# Nanobody design against a Bacteroidota DUF3368 domain-containing protein

Target, a DUF3368 domain-containing protein: MPDQEKQIEQIDWIKVKAPQDQGMIVQLLEKIGLGEAESIVLAMEEQAKYLIIDEYKGRMIADSYGIKIVGILGVLIQAKQKGAISAAKPHIDQLIEIGFRLDKKLIERVLKGLGEL

Starting nanobody, numbered sequentially along the chain: QVQLVESGGGLVQAGGSLRLSCAVSGRIDSLSEMGWFRQAPGKEREFVATIAWFDGSTLYADSVKGRFTISRDTAKNMVFLQMNSLKIEDTALYYCAVETLDFDDDDGFYLFKAYWGQGTQVTVSS

Co-folded model of the target and the binder:
Amino acid sequence: MPDQEKQIEQIDWIKVKAPQDQGMIVQLLEKIGLGEAESIVLAMEEQAKYLIIDEYKGRMIADSYGIKIVGILGVLIQAKQKGAISAAKPHIDQLIEIGFRLDKKLIERVLKGLGEL
Amino acid sequence: QVQLVESGGGLVQAGGSLRLSCAVSGRIDSLSEMGWFRQAPGKEREFVATIAWFDGSTLYADSVKGRFTISRDTAKNMVFLQMNSLKIEDTALYYCAVETLDFDDDDGFYLFKAYWGQGTQVTVSS
């Protein structure tokens, strides 16, 4: 059976890429984890308009390079406000179940603001 | 819009103490986390400490654990950094920062946004 990494690579709307600037990755590894460092370097190489990072230090570093940081919980807030979903909590639970690491305190503040606590 | 003003920096001998203050003004109408960062000459800005505005939970860089304490006064909209047992390598420009998650009308998304103060200089001499 394919593991989760192989299943992600088979999804046709997701591209898996590795960043090329290893020197910048090594520099960032002093401050943040490998996944965050690679994401920031790749975003700069691809001139990405937006980046999703779920860890505070990584977000603050990405911001210092001028990268706009979309909050995945903010996507759910917006979807509920537009009526595309009736509640955010089930979708947050699904994201956690598939392996997203979301700040528990941020989740609580978002759900309280949406009236779902 | 959020504005931050740091104060309390100065010159201190190694082993000494300083207390930094950050006054936060403007509207913080979203989920906020506040922190201290620092930048030594010729180096990139680095994380020092953060405090969640709502419940006061904290996180520290390893290099300052046990020596620095972040705190907040929610009634006065202030954040503090108590710095004890200062070392020469703590010399840096110290920045207060706040992160929000707010809707951005131009982009049409909720974006994390960081607001930074202008910094207060801390110089530790031997």

All structures and binding changes here are computed predictions that no experiment has confirmed.

Design 1. The nanobody changes E to D at position 33 (CDR1) and L to I at position 101 (CDR3). The predicted result is a large setback. E33 rests against target Y56, and L101 only grazes target G71 and G74. The variant cannot be docked reliably, which these modest contacts do not explain. The starting nanobody remains the parent.

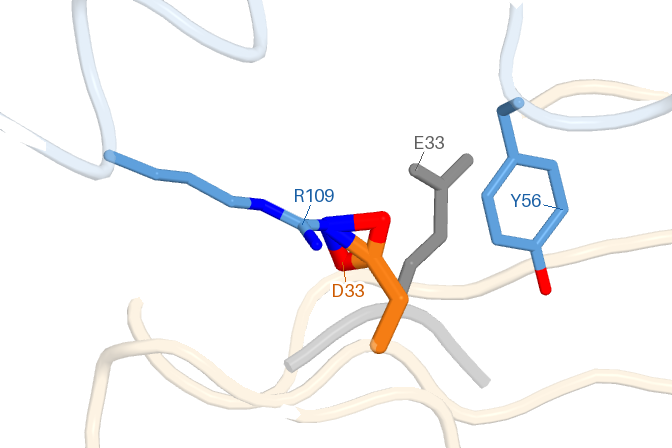
E to D at position 33 near target Y56 and R109, with the old side chain gray, the new one orange and target residues blue. Only one of the repeated predictions is pictured each time, with dashes for its possible hydrogen bonds; the text goes by what most predictions agree on, which may be fewer bonds.

Design 2. CDR3 changes L to Y at position 101, F to L at 109 and F to Y at 112. In simulations, this variant is predicted to bind more favorably, and it becomes the parent. Y101 reaches target L73 and L106, hydrogen bonds to the backbone of target V70 and G74, and makes a backbone hydrogen bond to target R109. L109 adds target Q78 to its contact with target Y50, while Y112 keeps the backbone pairing with target I69. Tyrosine's reach and hydroxyl at 101 may help, but no mutation is isolated here.

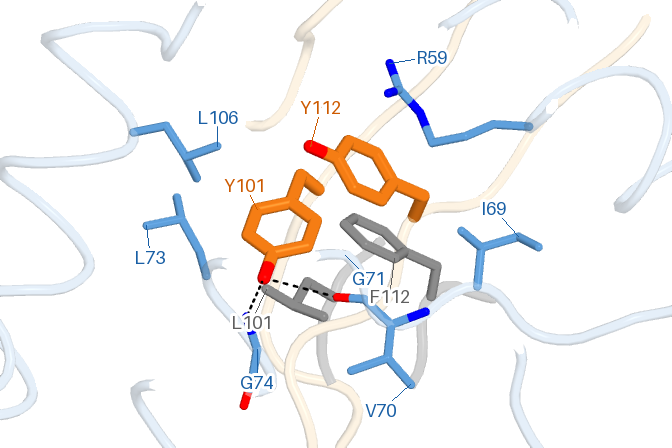
L to Y at position 101 and F to Y at 112, with target R59, I69, G71, G74 and L106.

Design 3. The mutation is A to F at position 114 (CDR3). In a word, the prediction is better. Alanine touches target M60 and D63, and phenylalanine extends this to Y56 and R59. The ring probably covers helix surface that a methyl group cannot reach. This is the new parent.

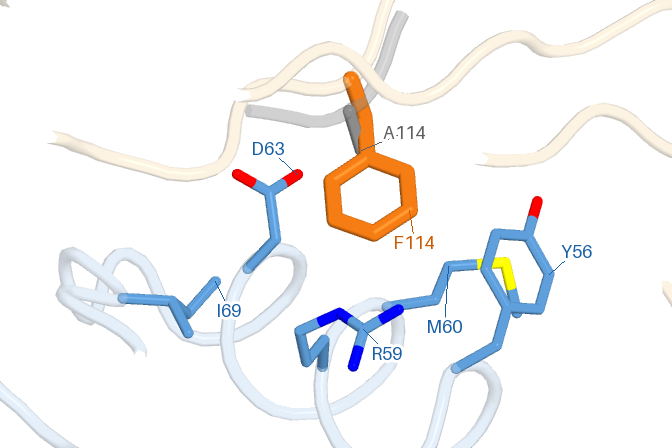
A to F at position 114, with target Y56, R59, M60 and D63.

Design 4. Introducing D to E at position 55, D to Q at 107, L to N at 111 and Y to F at 112 is expected to lower binding sharply. No reliable complex emerges. In the parent, D107 forms a salt bridge with target K68, and L111 lies against target Y50, K68 and V70. Losing that charge and that hydrophobic side chain are plausible causes, since D55 has no lasting contact and F112 is already tolerated in the starting nanobody.

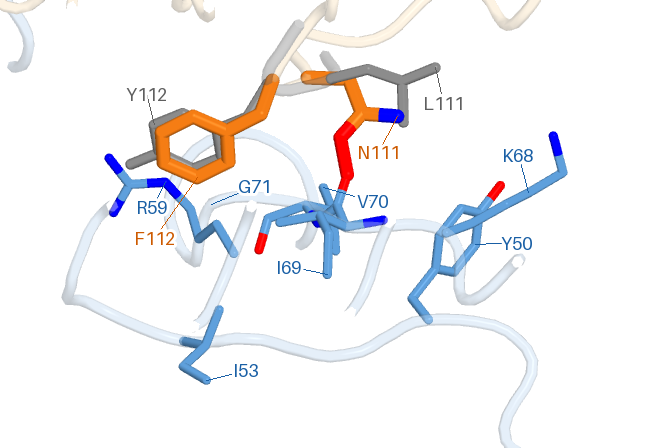
L to N at position 111 and Y to F at 112, with target Y50, R59, K68, I69 and V70.

Design 5. The mutations are F to G at position 54 (CDR2) and Y to P at 101. The computed outcome is a major setback. F54 lies against target D103 and K105, and Y101 engages target G74, L106 and R109. Neither replacement keeps a stable contact, so the parent stays.

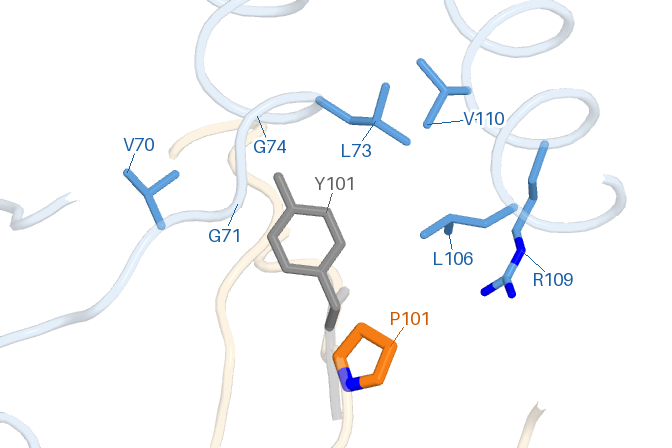
Y to P at position 101, with target G74, L106 and R109.

Design 6. This variant has E to L at position 33, F to D at 54, L to M at 109 and Y to E at 112. It is predicted to bind far less favorably than the parent, with no dependable placement on the target. It gives up the salt bridge from E33 to target R59 and the ring of Y112 against target R59 and I69 to G71. It also puts an acid where F54 meets target D103. Any of these could contribute.

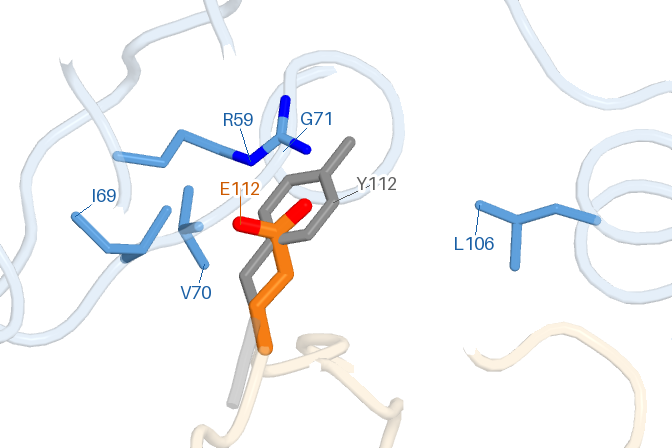
Y to E at position 112, with target R59, I69, V70 and G71.

Design 7. The only mutation is Y to P at position 101. The prediction, in short, is much worse. The links to target G74, L106 and R109 vanish, and D105 replaces D107 as the partner of target K68. Proline lacks the ring and hydroxyl and constrains the backbone, so it probably distorts CDR3 too. This mutation alone could account for design 5.

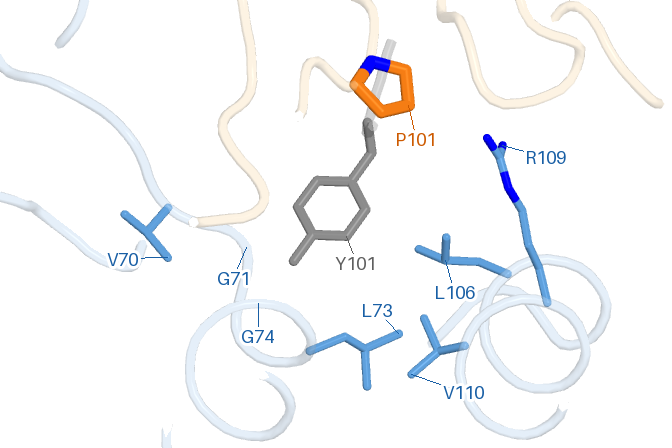
Y to P at position 101, with target G71, G74, L106 and R109.

Design 8. Introducing F to R at position 54 is predicted to leave binding about the same. The contacts with target D103 and K105 go, and arginine forms no lasting salt bridge with that aspartate. The ring at 54 therefore seems dispensable. The parent is kept.

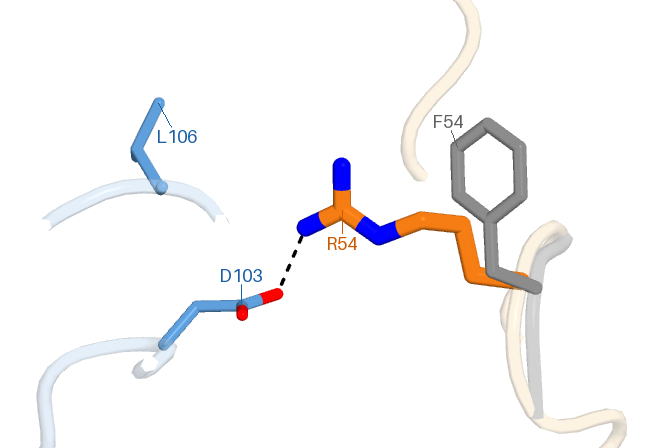
F to R at position 54 near target D103 and L106, with the old binder laid onto the new pose.

Design 9. The mutations are L to F at position 59, E to A at 99 and G to L at 108. Together they are a large predicted setback. E99 packs against target Y56 and forms a salt bridge with target R59, whereas alanine only brushes Y56. Y101 also loses its hydrogen bonds. Binder positions 59 and 108 make little contact before or after, so the lost acid is the likeliest cause, though it is not tested alone.

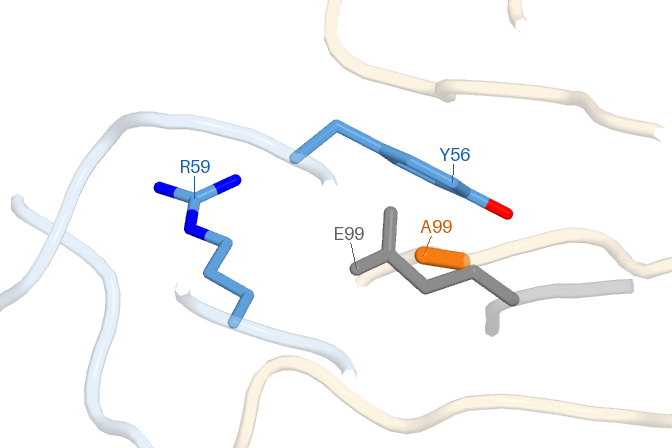
E to A at position 99, with target Y56 and R59.

Design 10. With L to V at position 111, the modelled nanobody binds far less favorably than the parent. Leucine packs against target Y50, K68 and V70, but valine just grazes I69 and V70. Y101 also loses hold of target L106 and R109. Hydrophobicity alone seems insufficient here, and leucine's length may help seat the whole loop.

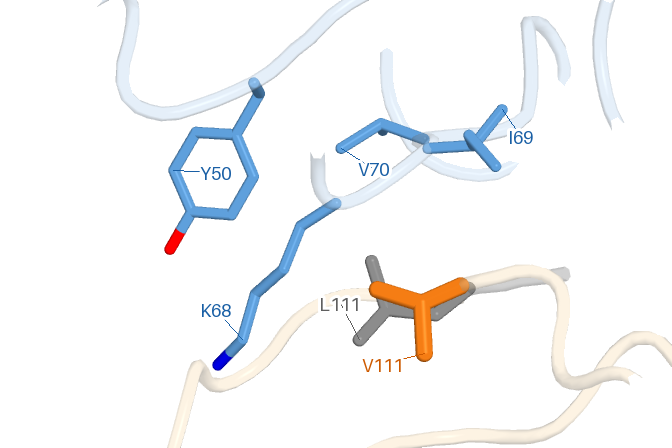
L to V at position 111, with target Y50, K68, I69 and V70.

Design 11. The mutations are L to R at position 31, F to N at 54 and Y to T at 110. The computed verdict is much worse, and the complex cannot be modelled with confidence. L31 has no lasting contact in the parent and F54 appears dispensable. Removing the ring of Y110 from target I77 may be responsible, although the other new side chains could also interfere.

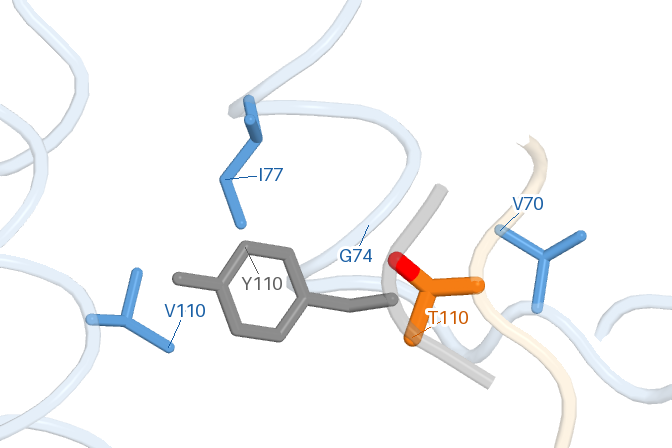
Y to T at position 110 near target G74, I77 and V110, with the variant laid onto the parent's pose.

Design 12. Introducing L to E at position 59, L to F at 109 and F to R at 114 is expected to lower binding. E59, like leucine, hardly reaches target K57. F109 keeps target Y50 but loses Q78. R114 retains only target M60, giving up Y56, R59 and D63. Shrinking the contact gained in design 3 probably contributes.

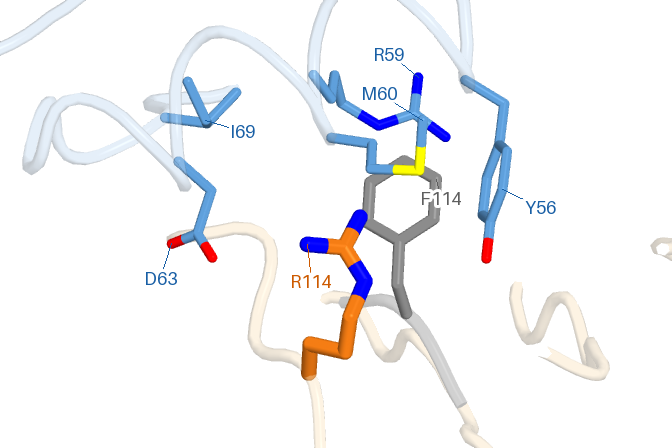
F to R at position 114, with target Y56, R59, M60 and D63.

Design 13. The mutations are D to E at position 29 and Y to W at 110. The predicted result is an improvement, giving a new parent. E29 preserves a backbone hydrogen bond to target R109. W110 keeps target I77 and also reaches R109 and V110, while binder D102 gains a salt bridge with target R109. The broader ring plausibly helps, though the two mutations are not separated.

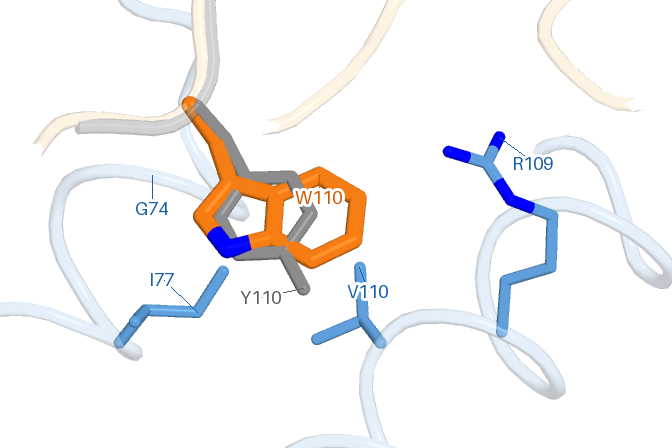
Y to W at position 110, with target G74, I77, R109 and V110.

Design 14. This variant has S to I at position 32, E to Y at 33, M to V at 34 and F to S at 54. It is predicted to bind more favorably and becomes the parent. I32 packs against target L106, where serine only grazes D103. Y33 stays on target Y56, and V34 makes no lasting contact. S54 hydrogen bonds to target D103 and still touches K105. Both the added hydrophobic contact and the hydrogen bond may contribute.

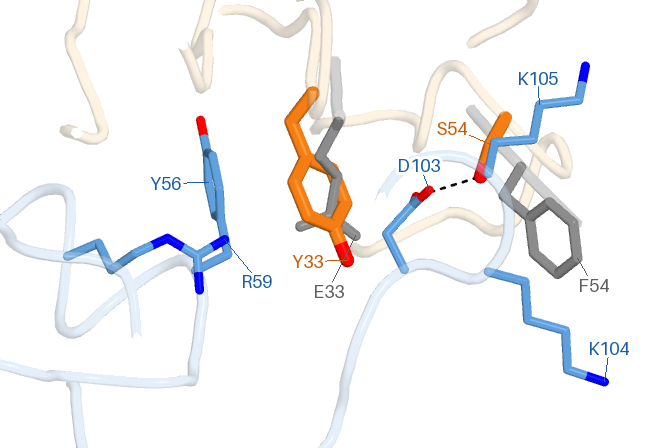
E to Y at position 33 and F to S at 54, with target Y56, D103 and K105.

Design 15. The mutation is T to S at position 50 (CDR2). In a word, the prediction is neutral. Both side chains touch target Y56, so threonine's methyl group seems to matter little, although binder W116 loses contact with target M60. The parent is unchanged.

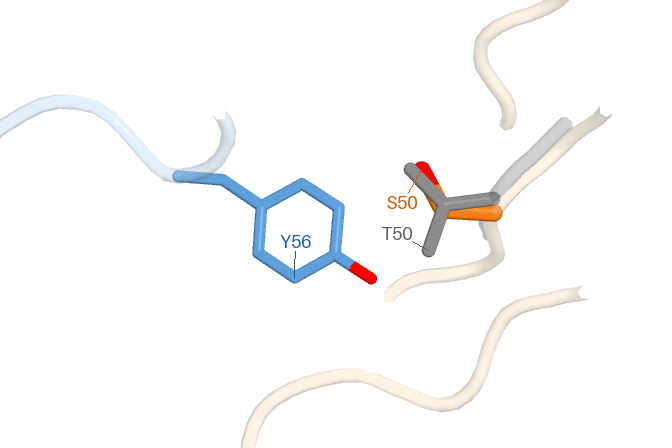
T to S at position 50, with target Y56.

Design 16. Introducing Y to L at position 112 is predicted to lower binding. Leucine keeps the backbone pairing with target I69 and the packing on I69 and G71, but loses R59. The hydrogen bonds from S54 to target D103 and from Y101 to target G74 also go. A flat ring probably fits beside the arginine better.

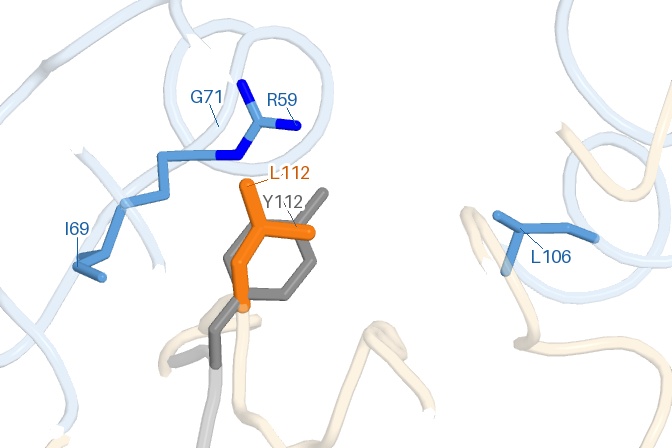
Y to L at position 112, with target R59, I69 and G71.

Design 17. The mutation is I to T at position 28 (CDR1). The computed change is neutral. Neither side chain makes lasting contact with the target, so the parent stays.

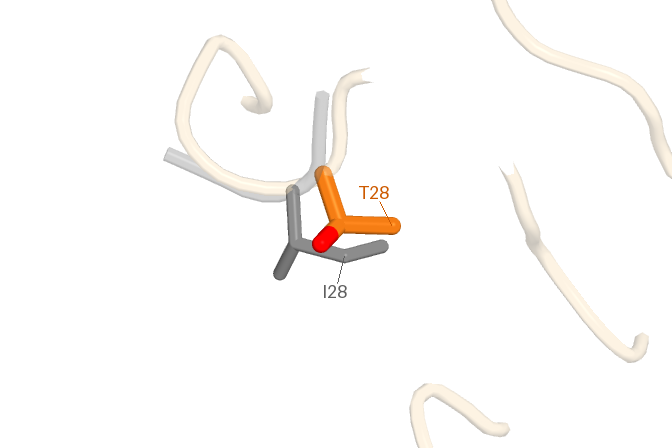
I to T at position 28, with no target residue close enough to draw.

The best overall is design 14, which also carries the mutations of designs 2, 3 and 13. It is predicted to bind far better than the starting nanobody, with a confidently modelled interface.

Final nanobody: QVQLVESGGGLVQAGGSLRLSCAVSGRIESLIYVGWFRQAPGKEREFVATIAWSDGSTLYADSVKGRFTISRDTAKNMVFLQMNSLKIEDTALYYCAVETYDFDDDDGLWLYKFYWGQGTQVTVSS

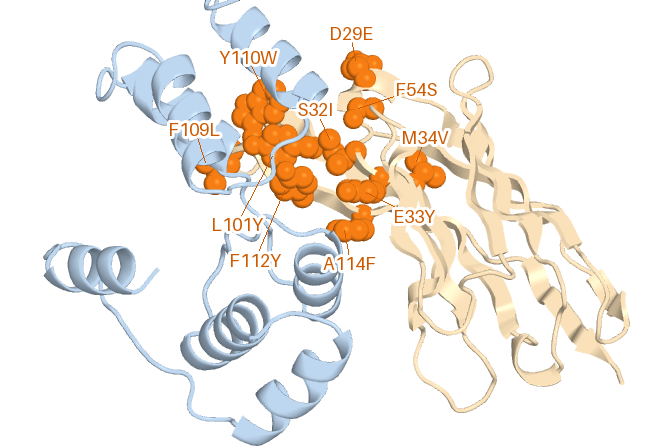
The final complex, with the target pale blue, the binder pale orange and side chains that differ from the start as orange spheres.

The predictions favor an interface carried mainly by CDR3. Single mutations support tyrosine at binder position 101 against target G74 and L106, leucine at 111 against target Y50 and V70, an aromatic ring at 112 beside target R59 and I69, and phenylalanine at 114 across the helix bearing target Y56 and M60. Framework F37, F47 and W116 cover the same helix.

Combined mutations suggest, less firmly, keeping acids at binder positions 99 and 107 for target R59 and K68, a large aromatic at 110 for target I77, and a hydrophobic side chain at 32 for target L106. Binder positions 28, 50 and 54 tolerate some change. The predictions argue against proline at 101, shorter or polar side chains at 111, removing the rings at 110, 112 or 114, and neutralizing the two acids.